# Varying a nanobody against an SbsA Ig-like domain-containing protein

The starting design is a nanobody that sits across a strand and neighboring loops of an SbsA Ig-like domain-containing protein from Alteromonadales. All structures and binding outcomes here are computed, not measured.

Target: MKSVKTLAIISALFVSTVVSANPLTLKDINPVVISSSPLAGTPTVDPSTNEITVTFSSNMMTNKMWSVVKLNNGNFPQITGDVYFKEDSRTFVIPVKLKADTVYAFSINSKNKKGFKGVNGKSVQPYIISFKTAGKA

Starting nanobody: EVQLVESGGGVVQPGGSLRLSCAASGFPFKHFSMSWVRQAPGKGPEWVSSIRGRDGSTLYADSVKGRFTISRDNSKNTLYLQMNSLRPEDTALYYCAKESPFDFEVDYSSQGTLVTVSS

Predicted starting complex, target first:
Amino acid sequence: MKSVKTLAIISALFVSTVVSANPLTLKDINPVVISSSPLAGTPTVDPSTNEITVTFSSNMMTNKMWSVVKLNNGNFPQITGDVYFKEDSRTFVIPVKLKADTVYAFSINSKNKKGFKGVNGKSVQPYIISFKTAGKA
Amino acid sequence: EVQLVESGGGVVQPGGSLRLSCAASGFPFKHFSMSWVRQAPGKGPEWVSSIRGRDGSTLYADSVKGRFTISRDNSKNTLYLQMNSLRPEDTALYYCAKESPFDFEVDYSSQGTLVTVSS
Repeated sequence: MKSVKTLAIISALFVSTVVSANPLTLKDINPVVISSSPLAGTPTVDPSTNEITVTFSSNMMTNKMWSVVKLNNGNFPQITGDVYFKEDSRTFVIPVKLKADTVYAFSINSKNKKGFKGVNGKSVQPYIISFKTAGKA
Repeated sequence: EVQLVESGGGVVQPGGSLRLSCAASGFPFKHFSMSWVRQAPGKGPEWVSSIRGRDGSTLYADSVKGRFTISRDNSKNTLYLQMNSLRPEDTALYYCAKESPFDFEVDYSSQGTLVTVSS
């Protein structure tokens, strides 16, 4: 009843009413995956790619705080070294060796495996990374 | 396949020293963190020390700090544990382990070498 009129009239003053609601920042909620390399869903990833990266929306706990979960419906990549967070505390690196013409899938956290946590102590919502490598040239 | 073969265990008097070795194969050794774990008679496994693959940094359990030194030789794919100032409570089966990227578990471990510290 009042909200539509308030929005039309609020343009004069109403930044302050939004401020009075103390809006959340990304630091205050569960971290999420915001990007990956390869980008999730890519069908033609270069099979010479030697690392997978995952970028989170906020700073993460980095001291062995991760759960990379195998899935039944895709191949899991060969891991070629330690996984780690970059110095930004937001980018997780998985060193890999990929086969050509291969579908890969795995999860960042799961219902039961919640090792990826932000510095606020909140667990990352589960996120599936999947992609397919290109065939041989 | 991953293989870890340890050696260097034996019987030693209190205050003595031993050096354990762990020969690794079947994975790119230099890129993986490695650990020593021990299991005393009648007790569960106890983490002793780790060394990172990326930067060679080391961690030790409080019970062994200042007495034990973990090291690696990436050209020989070999992990070491230098154990000095040995005490009877260091008596255990010692094994090396390749650390897992999944859920803070070890991927693979060796069968173990017995260290006995007794007079």

Numbering runs sequentially along each chain, without an antibody scheme. In the nanobody's first binding loop, His31 and Ser33 hydrogen-bond to target Asp82. In the second, Arg54 rests on target Tyr84. In the third, Glu99 and Asp103 form salt bridges with target Lys64 and Lys113, while Phe102 lies against target Lys70 and Phe76.

Each mutant is built from and compared with the incumbent, the best design so far.

## Threonine in place of Pro28

Pro28 only grazes target Thr80. The mutation produces essentially no change in predicted binding, so proline stays. The mutant cannot be placed reliably, which leaves its contacts unknown.

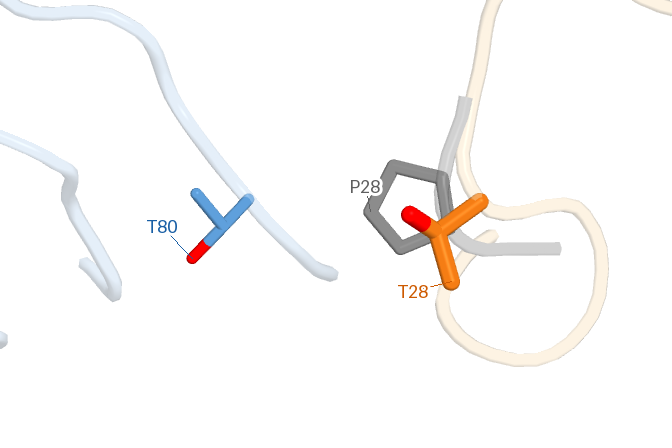
Threonine (orange) in place of Pro28 (gray), with target Thr80 (blue). Each close-up shows one of several predicted models, with close polar atoms joined by dashes; the description keeps to bonds found in a majority of the models.

## Serine in place of Arg54, aspartate in place of Glu99

Arg54 leans on target Tyr84, and Glu99 pairs with target Lys64. According to the prediction, this mutant binds worse than the incumbent, and it is dropped. Its pose is uncertain, but either shorter side chain might fall short of its partner.

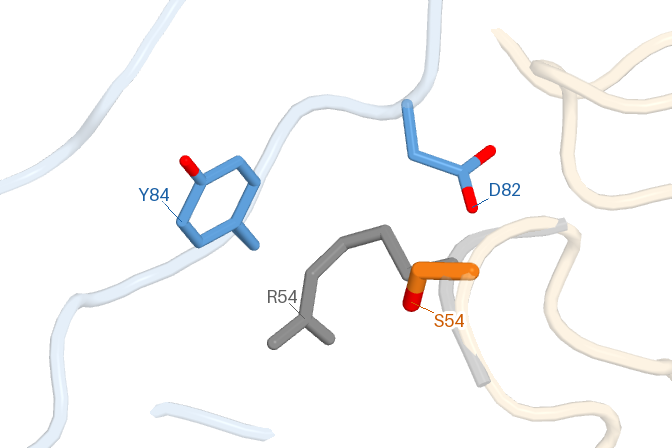
Serine in place of Arg54, with target Asp82 and Tyr84.

## Tryptophan in place of Phe32, glycine in place of Phe104

Phe32 covers target Ile79, Thr80 and Gly81, while Phe104 meets target Lys64. Introducing both mutations raises predicted binding greatly, making this the incumbent.

Trp32 extends its coverage to target Asp82, and Gly104 just brushes target Lys64 and Trp66. Asp103 loses its salt bridge, and Pro101 its contact with target Val83. A broader ring at 32 or less crowding at 104 could explain the gain.

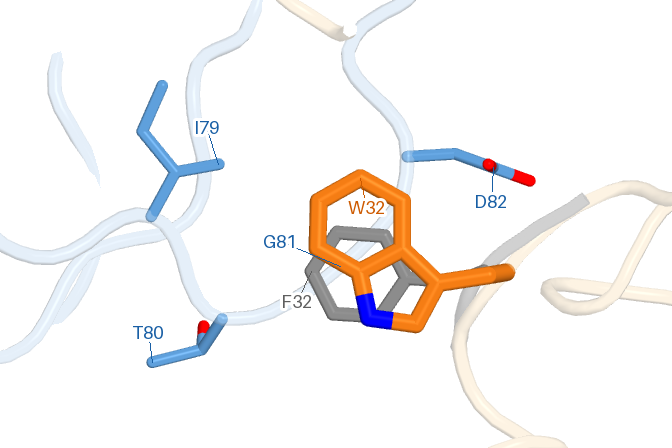
Tryptophan in place of Phe32, with target Ile79 through Asp82.

## Aspartate in place of Gly104

Gly104 has little contact with the target. With aspartate there, the complex is expected to be less stable, so glycine stays.

Asp104 forms a salt bridge with target Lys113 and Pro101 regains target Val83, but Phe102 loses a backbone hydrogen bond to target Val68. The new charge pair may pull the loop off that strand.

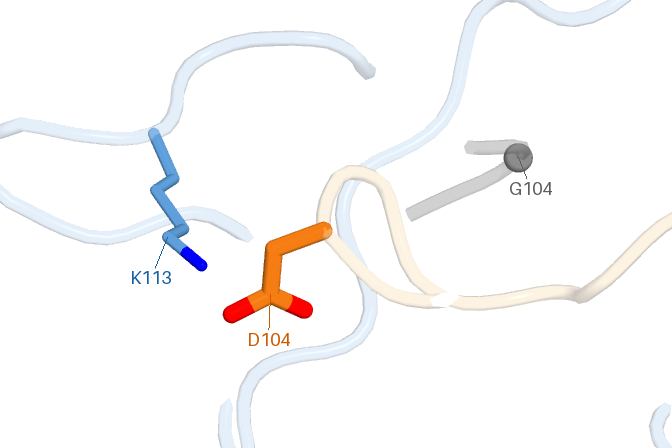
Aspartate in place of Gly104, with target Lys113 and the old binder overlaid on the new pose.

## Glycine in place of Ser33

Ser33 bonds to target Asp82 through both backbone and side chain. Glycine produces a loss in predicted binding and is not kept.

Only the backbone bond survives. New contacts elsewhere, with target Asn63, Lys64 and Val83, apparently do not make up for the missing hydroxyl.

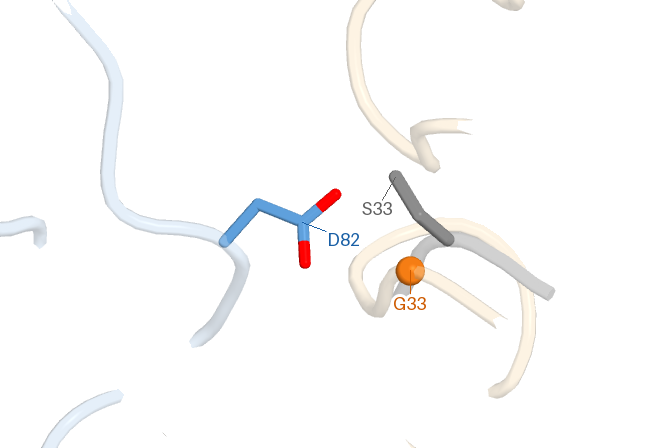
Glycine in place of Ser33, with target Asp82.

## Leucine in place of Pro101

Pro101 makes a backbone hydrogen bond to target Trp66 and touches target Ile79. The mutant is predicted to bind far worse, and proline remains. No dependable pose emerges, but proline's rigid ring plausibly holds the loop in shape.

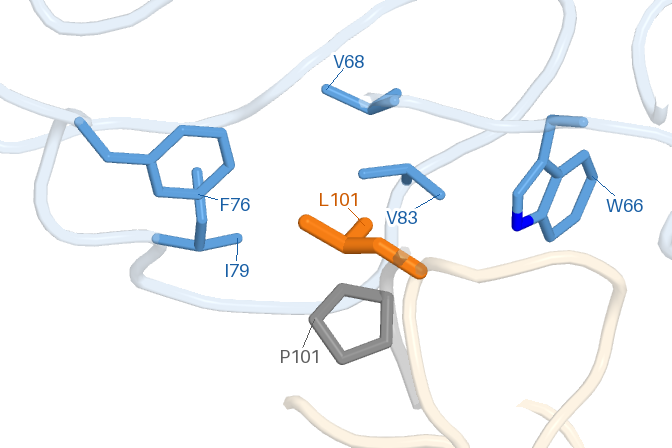
Leucine in place of Pro101, with target Trp66, Val68, Phe76, Ile79 and Val83.

## Tryptophan in place of Phe102, proline in place of Gly104

Phe102 pairs its backbone with target Val68 and nestles against target Val68, Lys70 and Phe76, while Gly104 skims the surface. These mutations lower predicted binding sharply and are discarded.

The pose is unresolved. Tryptophan may be too large, or proline may forbid a bend that glycine allows.

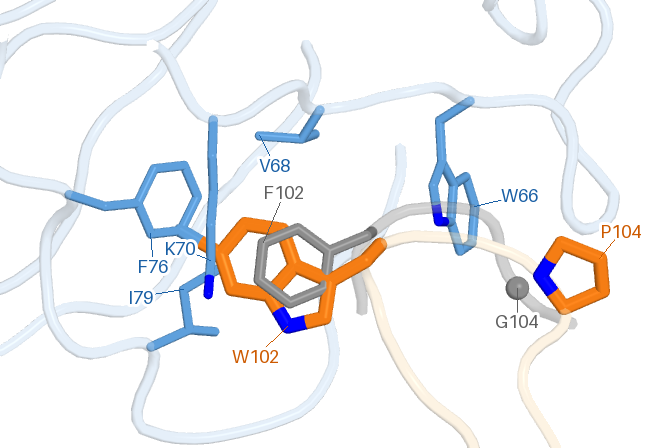
Tryptophan in place of Phe102 and proline in place of Gly104, with target Trp66, Val68, Lys70, Phe76 and Ile79.

## Glutamate in place of Trp32, leucine in place of Asp103

Trp32 spans target Ile79 through Asp82, and Asp103 lightly touches target Lys64 and Trp66. With both mutations, the modelled complex is far less stable, so the incumbent stands.

There is no trustworthy pose. Glutamate could sacrifice packing and repel target Asp82, though leucine may also be responsible.

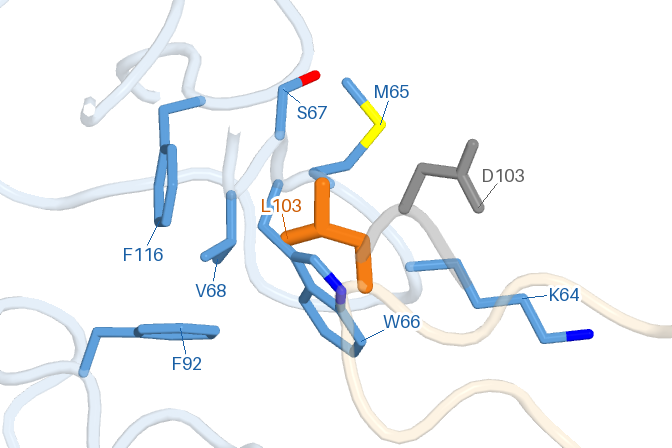
Leucine in place of Asp103, overlaid on the earlier pose, with target residues including Lys64 and Trp66.

## Phenylalanine in place of Trp32, threonine in place of Phe102

Trp32 lies on the target loop around Thr80, and Phe102 on the patch around target Val68. The pair produces about the same predicted binding and is not adopted.

Phe32 covers only target Thr80 and Gly81. Thr102 loses target Lys70 but keeps the backbone bond and its other packing, suggesting that 102 need not be aromatic.

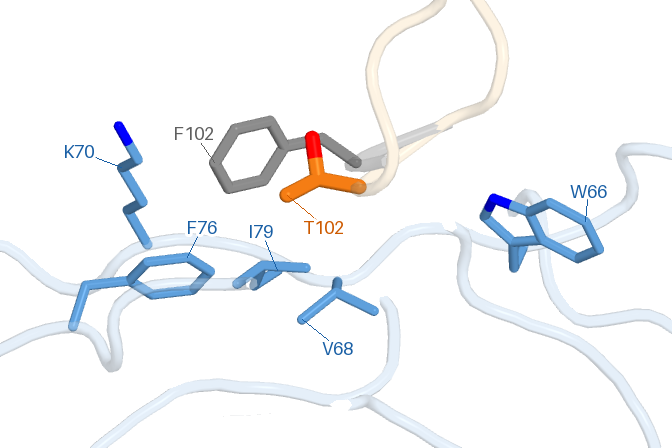
Threonine in place of Phe102, with target Trp66, Val68, Lys70, Phe76 and Ile79.

## Methionine in place of Phe102

Phe102 contacts target Val68, Lys70 and Phe76. According to the prediction, the methionine mutant binds better, and it becomes the incumbent.

Met102 keeps those contacts and the backbone bond, and adds target Val69. Its flexible, nonpolar chain probably follows the strand more closely than a rigid ring can.

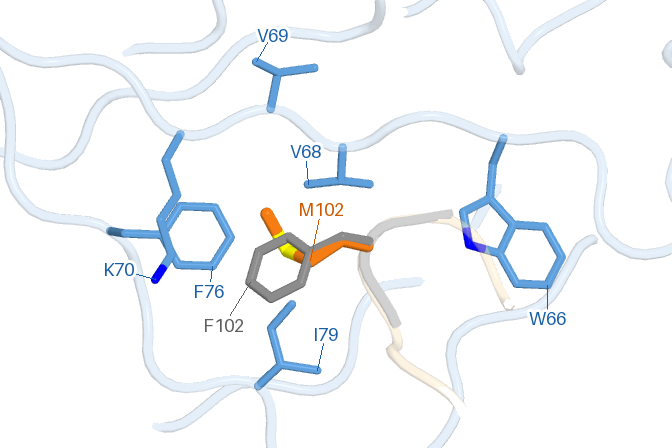
Methionine in place of Phe102, with target residues including Val68, Val69, Lys70 and Phe76.

## Phenylalanine in place of Arg52, serine in place of Glu99

Arg52 scarcely reaches target Asp82, whereas Glu99 forms the salt bridge with target Lys64. Introducing both mutations lowers predicted binding steeply, and neither is kept.

The pose is uncertain. Serine cannot form a salt bridge, which is a plausible cause, but phenylalanine's effect cannot be separated out.

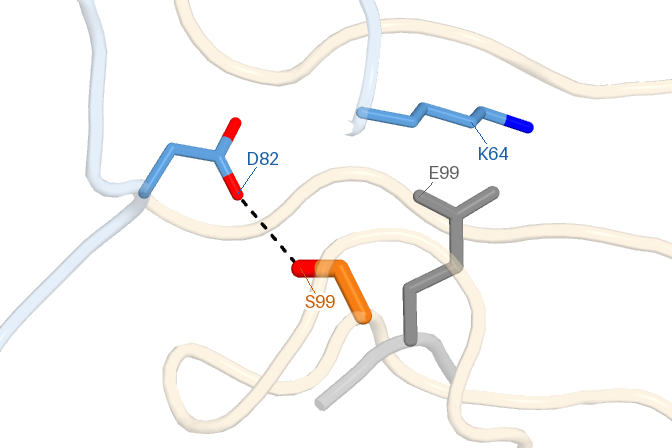
Serine in place of Glu99, with target Lys64 and Asp82.

## Leucine in place of Asp103

Asp103 makes only glancing contact with target Lys64 and Trp66. With leucine alone, the complex is expected to be far less stable, so aspartate stays.

No reliable pose results, and the old contacts do not explain the loss. Aspartate may support the loop's shape or complement nearby positive charge.

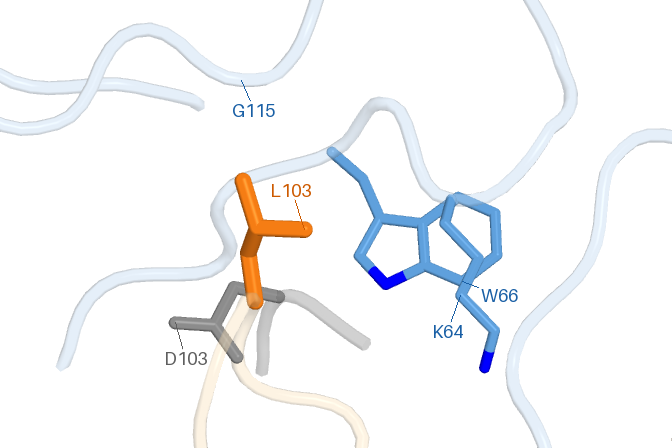
Leucine in place of Asp103, with target Lys64, Trp66 and Gly115.

## Arginine in place of Ser50, glycine in place of Arg54

Ser50 grazes target Lys64, and Arg54 rests on target Tyr84. Together the mutations produce little net change in predicted binding, and the incumbent stands.

Arg50 brings a like charge close to target Lys64, and Gly54 makes no lasting contact. Both look unfavorable, so the contacts leave this tolerance unexplained.

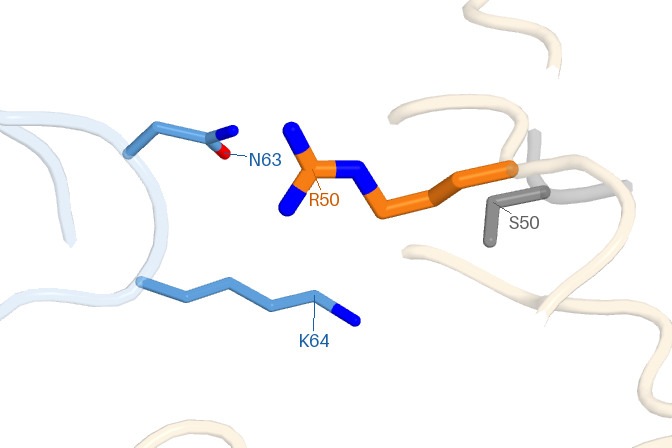
Arginine in place of Ser50, with target Asn63 and Lys64.

## Asparagine in place of Trp32

In this incumbent, Trp32 covers target Ile79, Thr80 and Gly81. The mutant is predicted to bind far worse and is dropped.

Asn32 merely brushes target Asp82, although Ser50 and Arg54 gain hydrogen bonds to target Lys64 and Asp82. A small polar group probably cannot replace a broad ring lying over this loop.

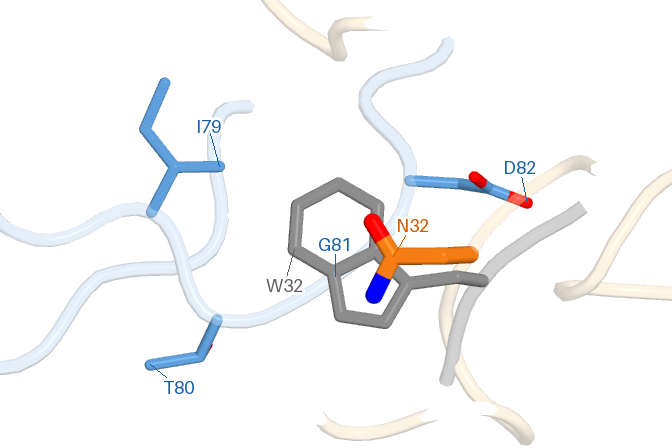
Asparagine in place of Trp32, with target Ile79 through Asp82.

## Phenylalanine in place of Trp32, serine in place of Arg52

Trp32 lies over target Ile79 through Gly81, and Arg52 sits at the edge of target Asp82. Introducing both mutations raises predicted binding, giving a new incumbent.

Phe32 gives up target Ile79, and Ser52 still hardly touches target Asp82, so their contacts do not explain the gain. Removing arginine's bulk may let the second loop settle, but neither mutation is tested alone.

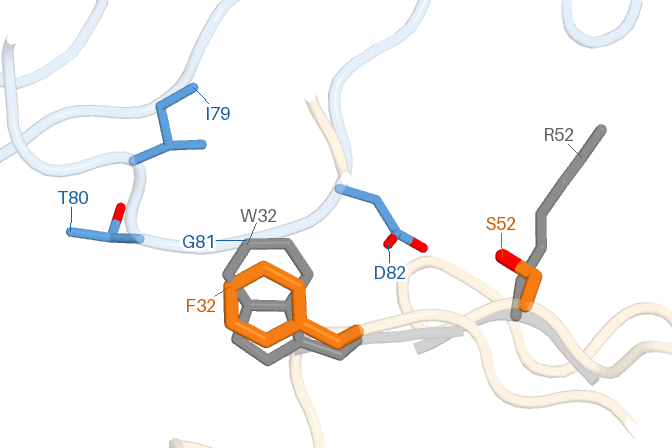
Phenylalanine in place of Trp32 and serine in place of Arg52, with target Ile79 through Asp82.

## Isoleucine in place of Met102

Met102 lies along target Val68 through Lys70 and against target Phe76. With isoleucine, the modelled complex is less stable, so methionine stays.

Ile102 touches only target Val68 and Phe76 and loses the backbone bond. Threonine, also branched, keeps that bond in an earlier mutant, so lost strand contact seems a likelier cause than branching alone.

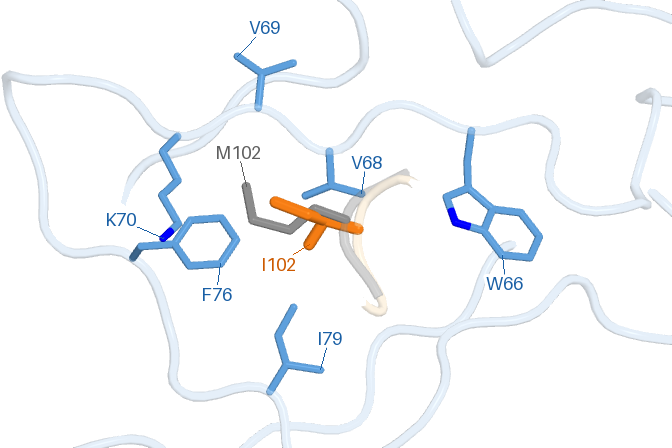
Isoleucine in place of Met102, with target residues including Val68, Val69, Lys70 and Phe76.

## Glutamate in place of Arg54, phenylalanine in place of Gly104

Arg54 meets target Tyr84, while Gly104 skims target Lys64 and Trp66. The pair produces a large loss in predicted binding and is discarded.

The mutant cannot be placed with confidence. Glutamate may repel target Asp82, or phenylalanine may crowd the third loop.

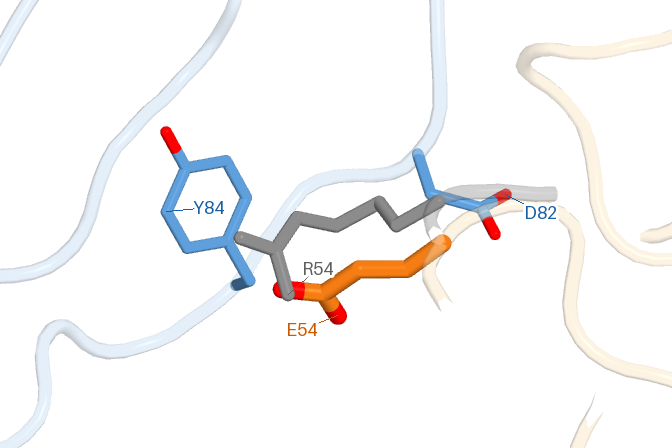
Glutamate in place of Arg54, with target Asp82 and Tyr84.

## The resulting design

The best design overall has serine in place of Arg52, methionine in place of Phe102 and glycine in place of Phe104, with position 32 back at phenylalanine. It is predicted to bind far better than the start, and its modelled interface is moderately confident.

Final nanobody: EVQLVESGGGVVQPGGSLRLSCAASGFPFKHFSMSWVRQAPGKGPEWVSSISGRDGSTLYADSVKGRFTISRDNSKNTLYLQMNSLRPEDTALYYCAKESPMDGEVDYSSQGTLVTVSS

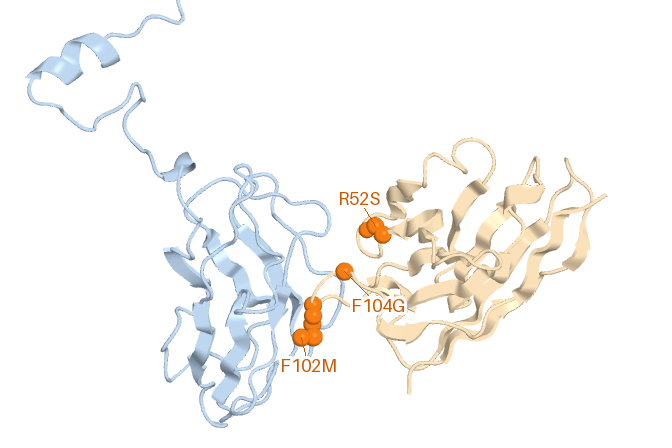
The final complex, with the target pale blue, the binder pale orange and side chains that differ from the start as orange spheres.

## What this target wants from a binder

The predictions favor an aromatic ring at binder position 32, over target Thr80 and Gly81, and a serine hydroxyl at 33 for target Asp82. The backbones of binder His31, Ser33 and Gly53 also bond to that aspartate.

In the third loop, they favor flexible, nonpolar methionine at 102, with its backbone paired to target Val68, supported by proline at 101, aspartate at 103 and glycine at 104. Glu99 opposite target Lys64 appears worth keeping, although it is changed only in double mutants.

They disfavor asparagine at 32, glycine at 33, leucine at 101 or 103, and isoleucine at 102. Aspartate at 104 also fares worse, even though it adds a salt bridge.